Researcher: The target is the host attachment protein from Alphaproteobacteria, with this sequence: MKPTRSWIVVADGAQARILENQGPGKGLIPLPEKEMQQTLRPSRDIDADRPGRSHDRVGPGRHAVEPPTDAHREEKRRFAEELANRLNAAALNHSYDRLILVAPAKTLGDLRQALSKEAAAKIDGELSKDLTSFSDHDLPGHLGSVIAL

The starting binder is: PSEEELVEMFIRLLEENSSDDELIEVLQMLKEAGLSVEEIYLRIIKALKDPKYKEKVQSVFQKFVKELNQ

In silico complex, binder last:
Amino acid sequence: MKPTRSWIVVADGAQARILENQGPGKGLIPLPEKEMQQTLRPSRDIDADRPGRSHDRVGPGRHAVEPPTDAHREEKRRFAEELANRLNAAALNHSYDRLILVAPAKTLGDLRQALSKEAAAKIDGELSKDLTSFSDHDLPGHLGSVIAL
Amino acid sequence: PSEEELVEMFIRLLEENSSDDELIEVLQMLKEAGLSVEEIYLRIIKALKDPKYKEKVQSVFQKFVKELNQ
Repeated sequence: MKPTRSWIVVADGAQARILENQGPGKGLIPLPEKEMQQTLRPSRDIDADRPGRSHDRVGPGRHAVEPPTDAHREEKRRFAEELANRLNAAALNHSYDRLILVAPAKTLGDLRQALSKEAAAKIDGELSKDLTSFSDHDLPGHLGSVIAL
Repeated sequence: PSEEELVEMFIRLLEENSSDDELIEVLQMLKEAGLSVEEIYLRIIKALKDPKYKEKVQSVFQKFVKELNQ
């Protein structure tokens, strides 16, 4: 009998890790080959590419289009889409039975929009937090609300 | 045909609304060329220009994997 395999995806808009749990008391097994990262440009470099930005704001009206609150929004969305594509592929291969998503709310939303129906049906928990800075050793202490390790 | 030509053939057949059997034949050729199911899927998704076909790609791959596991 094969154990039930849960994948815990710990991500934000720039990095992602996947760890496997094979049942209660079995802890977390890192899958380092599934790790993803990207480098985001400094926000000022993105704003400098857009003509007519805040430095040119003049006139009586104060209704100029506001810049996005997160200049990296599209890059983060595309990163989540790439992660979801990998999770969709792994679901086809039956690589996991259950999926636990741990990411900021906007990344969770991007993942849900890009996950296949098959992969989404395996979601067993979500945690709206950025835990990407925690080591594999420290992660279990933060996951009690979504999985028994 | 090269792996790239087979991926482009799959995309063309998909956009032409070809049968699942025709689509699966191309996937079999890619598998016989040595690619894993995951590698084939990711290459096709990367080459796909119109996201409306993602669900169809997923469903065709589910059939393909089922046939491989017989």

Modeller: All the structures and binding effects discussed here are computed predictions, not measurements.

Researcher: The first candidate swaps the binder's Y to Q at position 41 and V to F at position 65. Does that do anything to binding?

Modeller: Yes, it greatly weakens predicted binding. Y41, on the binder's third helix, lies against target N88, A89 and L92, while V65, on the fourth, grazes target L92 and H94. The candidate has no reliable bound structure. Losing one ring or adding the other could be responsible, so the starting design remains the running best.

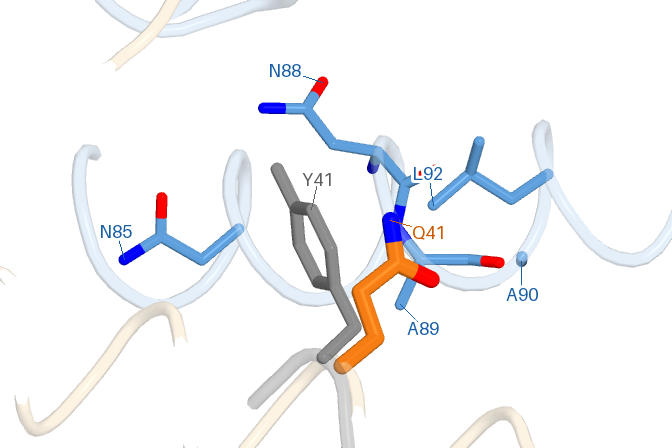
Y to Q at position 41, overlaid on the earlier design's pose, with the old side chain gray, the new one orange and target N85, N88, A89, A90 and L92 blue. The close-ups each come from a single predicted structure, whose polar contacts are dashed; the text counts only contacts that most of the models share.

Researcher: What's the verdict on V to I at position 37?

Modeller: Neutral, with predicted binding about the same. Valine and the slightly longer isoleucine both just brush target N93, so the extra carbon appears to add little. The swap is not kept.

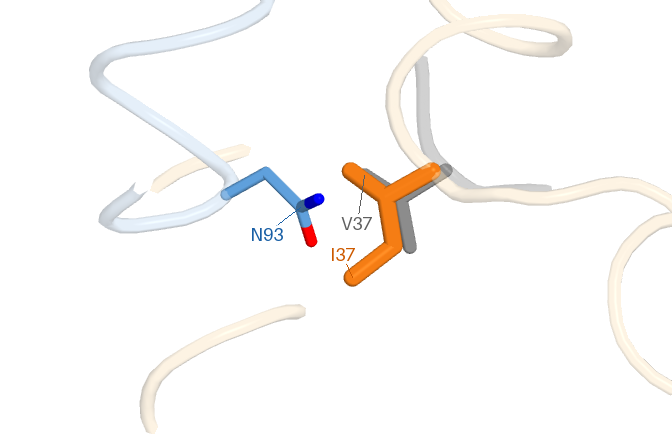
V to I at position 37, beside target N93.

Researcher: Any binding penalty from Q to N at position 58?

Modeller: None; it's a large predicted bonus, and this becomes the running best. Q58, on the fourth helix, rests against target L92 and S116, whereas the shorter N58 keeps only S116. Elsewhere, binder Y41 gains a hydrogen bond to target N88, binder E55 gains a salt bridge to target K117, and binder Q62 trades its hydrogen bond with target E118 for packing. The shorter amide may let its neighbours settle more favourably.

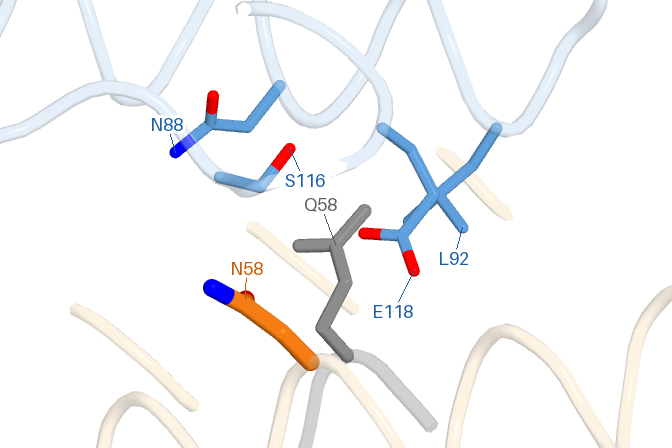
Q to N at position 58, with target N88, L92, S116 and E118.

Researcher: Is L to F at position 42 deleterious to binding?

Modeller: Yes, severely so in the prediction, and it is dropped. L42, on the third helix, fits against N85, R86 and A89 on a target helix. With phenylalanine, the binder has no dependable placement, perhaps because a broad, rigid ring cannot fit where leucine does.

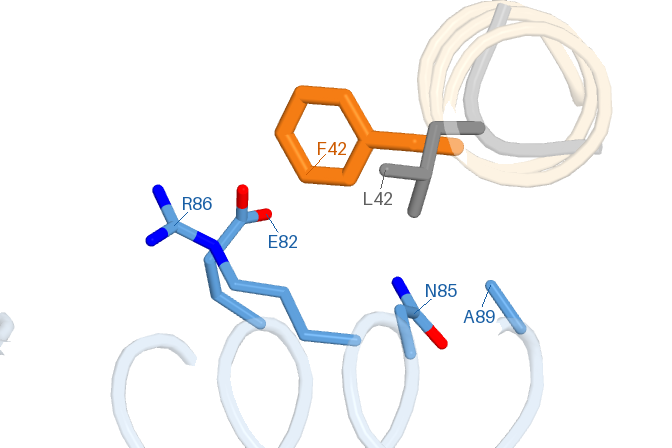
L to F at position 42, with target E82, N85, R86 and A89.

Researcher: Assess whether E to L at position 38, with N to E at position 69, damages binding.

Modeller: It does; predicted binding suffers badly, and neither swap stays. Binder E38 forms a salt bridge with target K34 and touches A89, while binder N69 only skims target H94. No convincing complex emerges afterwards. Leucine cannot pair with lysine's positive charge, which is a plausible cause, though the swaps aren't separated.

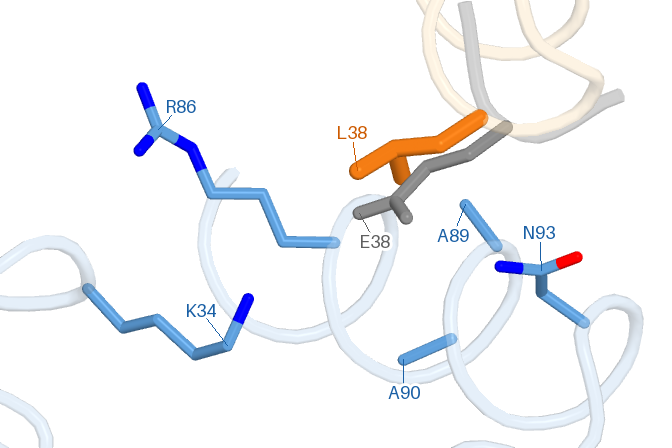
E to L at position 38, with target K34, R86, A89, A90 and N93.

Researcher: Is K to L at position 54, with Q to W at position 62, likely to strengthen binding?

Modeller: No, it is predicted to weaken it. K54, on the fourth helix, hydrogen-bonds to target N85 and the backbone of A114; leucine makes no lasting contact. Binder W62 keeps glutamine's packing against target L92 and E118, adding A91 and a hydrogen bond to E118, and binder V65 reaches target H94. Those gains apparently fail to offset losing lysine, and the pair is set aside.

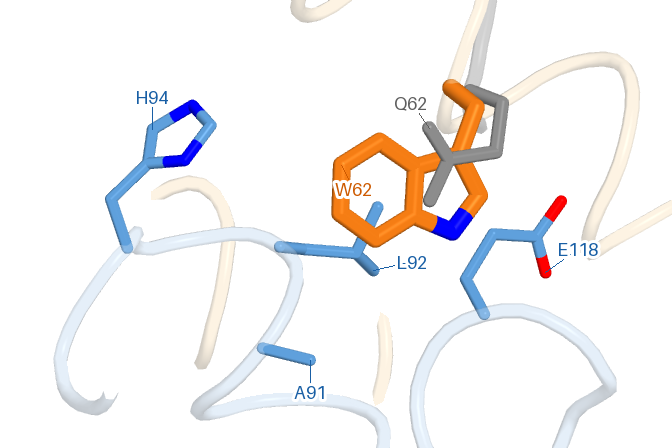
Q to W at position 62, with target A91, L92, H94 and E118.

Researcher: Does E to Q at position 38, with E to L at position 55, affect binding at all?

Modeller: Yes, modelled binding falls sharply, so both glutamates stay. Binder Q38 still touches target A89 but lacks the salt bridge to K34, and binder L55 loses the bridge to target K117. Glutamine is close to glutamate in shape, which suggests that charge matters, though either swap could account for the loss.

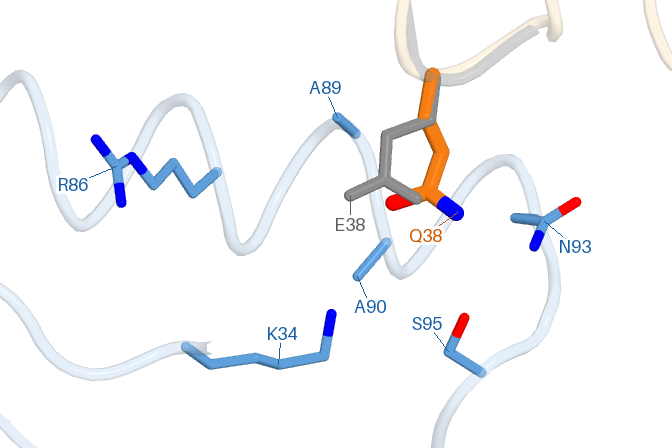
E to Q at position 38, with target residues including K34, A89 and N93.

Researcher: What's the verdict on K to H at position 54 plus F to V at position 61?

Modeller: Unfavourable, with weaker predicted binding, and neither is kept. Histidine loses lysine's hydrogen bonds, while valine still meets target L92. Binder V37 and N58 pick up packing with target N93 and L92 respectively. However, binder Y41 loses its hydrogen bond to target N88, and binder I45 and Q62 lose their packing with target N85 and E118. The interface seems to shift, and neither swap alone can be blamed.

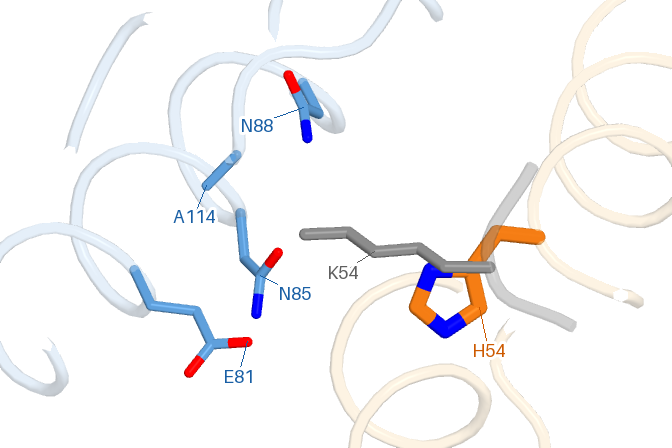
K to H at position 54, with target E81, N85, N88 and A114.

Researcher: Any penalty from S to N at position 36 together with Q to A at position 62?

Modeller: None predicted, and no bonus either, so the running best stands. Binder position 36 lies in a loop and makes no consistent target contact either way. Alanine at 62 gives up target L92 but still touches E118, suggesting that glutamine's long side chain is dispensable.

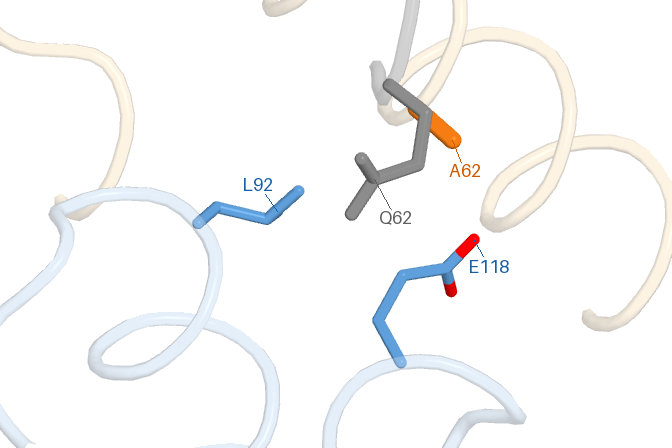
Q to A at position 62, with target L92 and E118.

Researcher: Is K to W at position 54 deleterious?

Modeller: Yes, deleterious in the prediction, and lysine stays. Tryptophan leans against target E81 but gives up the hydrogen bonds to N85 and the A114 backbone. Added packing seems a poor substitute for those polar links.

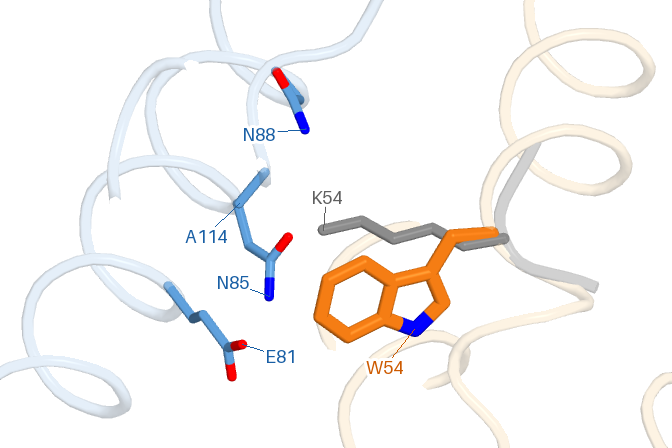
K to W at position 54, with target E81, N85, N88 and A114.

Researcher: Assess whether K to N at position 54 damages binding.

Modeller: It does; computed binding suffers, and the swap is discarded. Asparagine can donate hydrogen bonds, yet here it holds no stable contact with the target. Polarity alone seems insufficient: reaching target N85 and A114 probably takes lysine's long, flexible chain and charged tip.

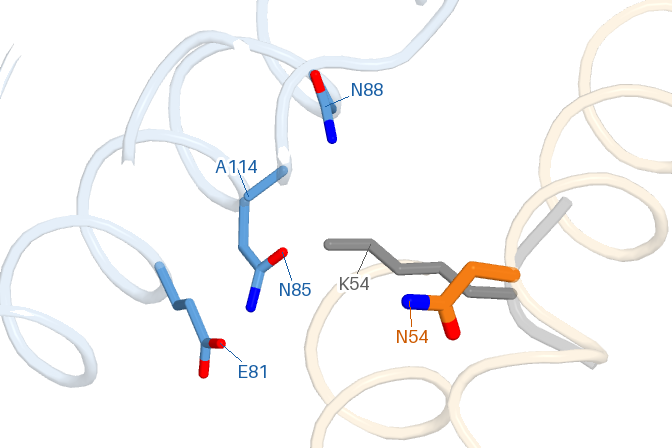
K to N at position 54, with target E81, N85, N88 and A114.

Researcher: Is L to M at position 42 likely to strengthen binding?

Modeller: No, it is expected to weaken it greatly, so leucine stays. Methionine keeps target N85 and R86 but loses A89. Binder K46 gains a salt bridge with target E82, but binder Y41 loses its hydrogen bond to target N88, and binder V65 comes off target L92. As phenylalanine also fares badly, this site probably depends on leucine's branched shape as well as its hydrophobicity.

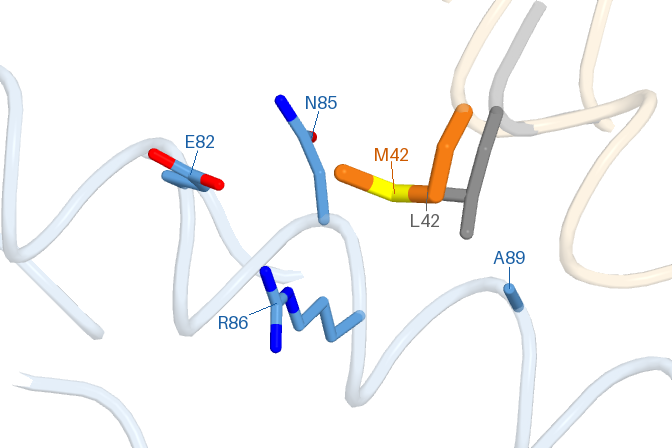
L to M at position 42, with target E82, N85, R86 and A89.

Researcher: Does F to W at position 61 do anything to binding?

Modeller: Yes, it makes predicted binding much weaker, and it is not kept. F61, on the fourth helix, sits against target L92. With tryptophan there is no trustworthy bound arrangement to inspect, but the larger ring may crowd this hydrophobic contact.

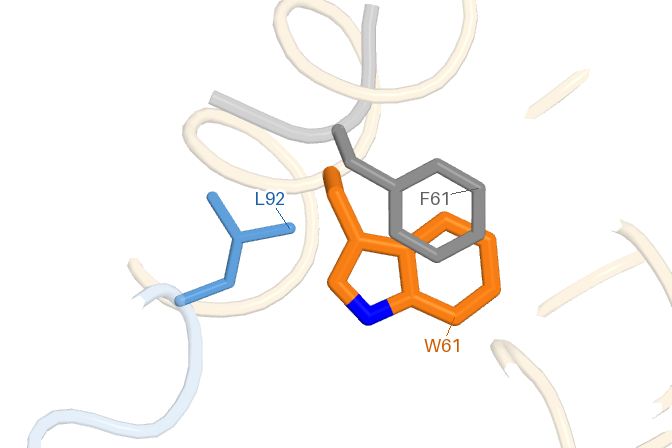
F to W at position 61, beside target L92.

Researcher: What's the verdict on Q to Y at position 62?

Modeller: Neutral. Modelled binding is essentially unchanged, and glutamine stays. Like alanine, tyrosine retains target E118 and lets go of L92. Similar results from such different sizes suggest a tolerant position.

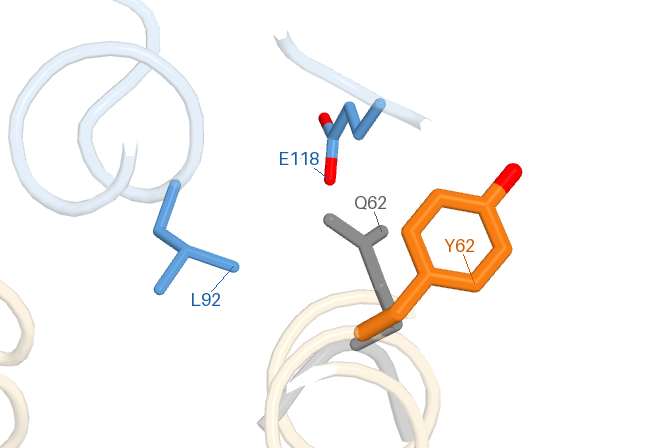
Q to Y at position 62, with target L92 and E118.

Researcher: Any binding penalty from E to W at position 38?

Modeller: Yes, a heavy predicted penalty, so glutamate remains. Tryptophan covers target A89 and A90 but forfeits the salt bridge with K34, and binder V65 loses its packing against target L92. Every candidate that removes this glutamate does much worse, which points to the charge pair, although bulk may also hurt here.

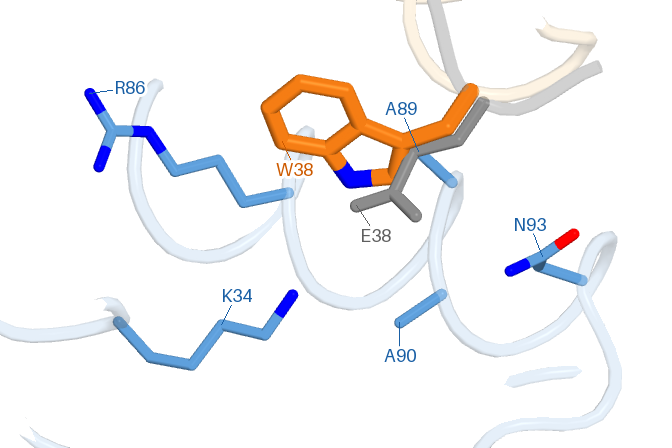
E to W at position 38, with target K34, R86, A89, A90 and N93.

Researcher: Is V to I at position 37, combined with F to Y at position 64, deleterious?

Modeller: No; it is predicted to be advantageous, and both swaps join the running best. Binder position 37 only grazes target L92 before and after, and position 64, on the fourth helix, has no persistent target contact with either ring. These contacts don't explain the gain. Isoleucine alone is neutral in the starting design, but tyrosine is never tried alone, so the credit goes to the pair.

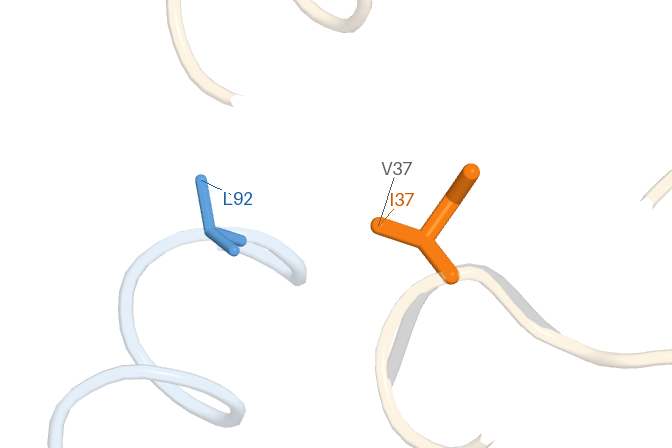
V to I at position 37, beside target L92.

Researcher: Is N to D at position 58 likely to strengthen binding?

Modeller: No, the prediction is weaker binding, and asparagine stays. Both side chains rest against target S116, so that contact doesn't account for the difference. Their shapes are similar, but aspartate's negative charge may be unwelcome, perhaps because target E118 is nearby.

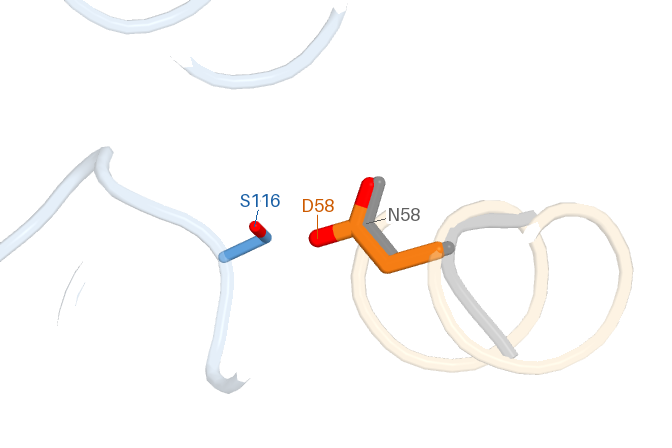
N to D at position 58, beside target S116.

Researcher: Which design comes out best overall?

Modeller: The one carrying V to I at position 37, Q to N at position 58 and F to Y at position 64. Its predicted binding is far better than the starting design's, and its interface is modelled with confidence.

Its sequence is: PSEEELVEMFIRLLEENSSDDELIEVLQMLKEAGLSIEEIYLRIIKALKDPKYKEKVNSVFQKYVKELNQ

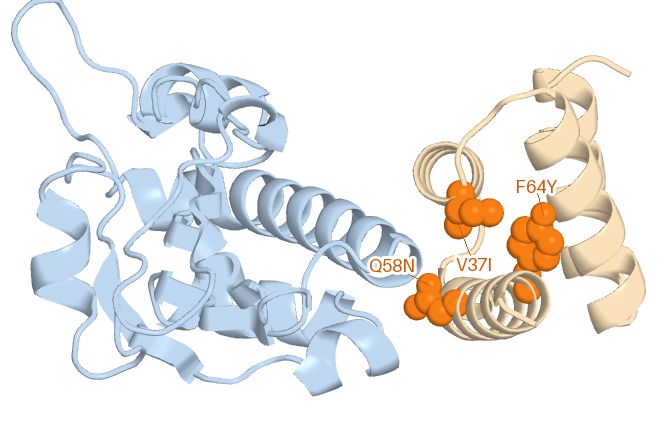
The whole final complex, with the target pale blue, the binder pale orange and side chains that differ from the start as orange spheres.

Researcher: What does this target want from a binder?

Modeller: The predictions favour closely fitted packing along target N85 to L92, supplied by binder Y41, L42 and I45 on the third helix and F61 and V65 on the fourth. Leucine suits 42 far better than methionine or phenylalanine, and phenylalanine suits 61 far better than tryptophan. Tyrosine at 41 offers both a ring and a hydrogen bond to target N88, though its contribution is never isolated.

Around that core, they favour specific polar side chains on the binder: a negative glutamate at 38 for target K34, a long lysine at 54 for target N85 and the A114 backbone, and a short, neutral asparagine at 58 against target S116. Binder position 62 accepts small or aromatic residues, and I37 with Y64 helps for reasons that remain unclear. The predictions argue against removing the charge at 38, replacing the lysine at 54, lengthening or adding negative charge to 58, and putting bulkier side chains at 42 or 61.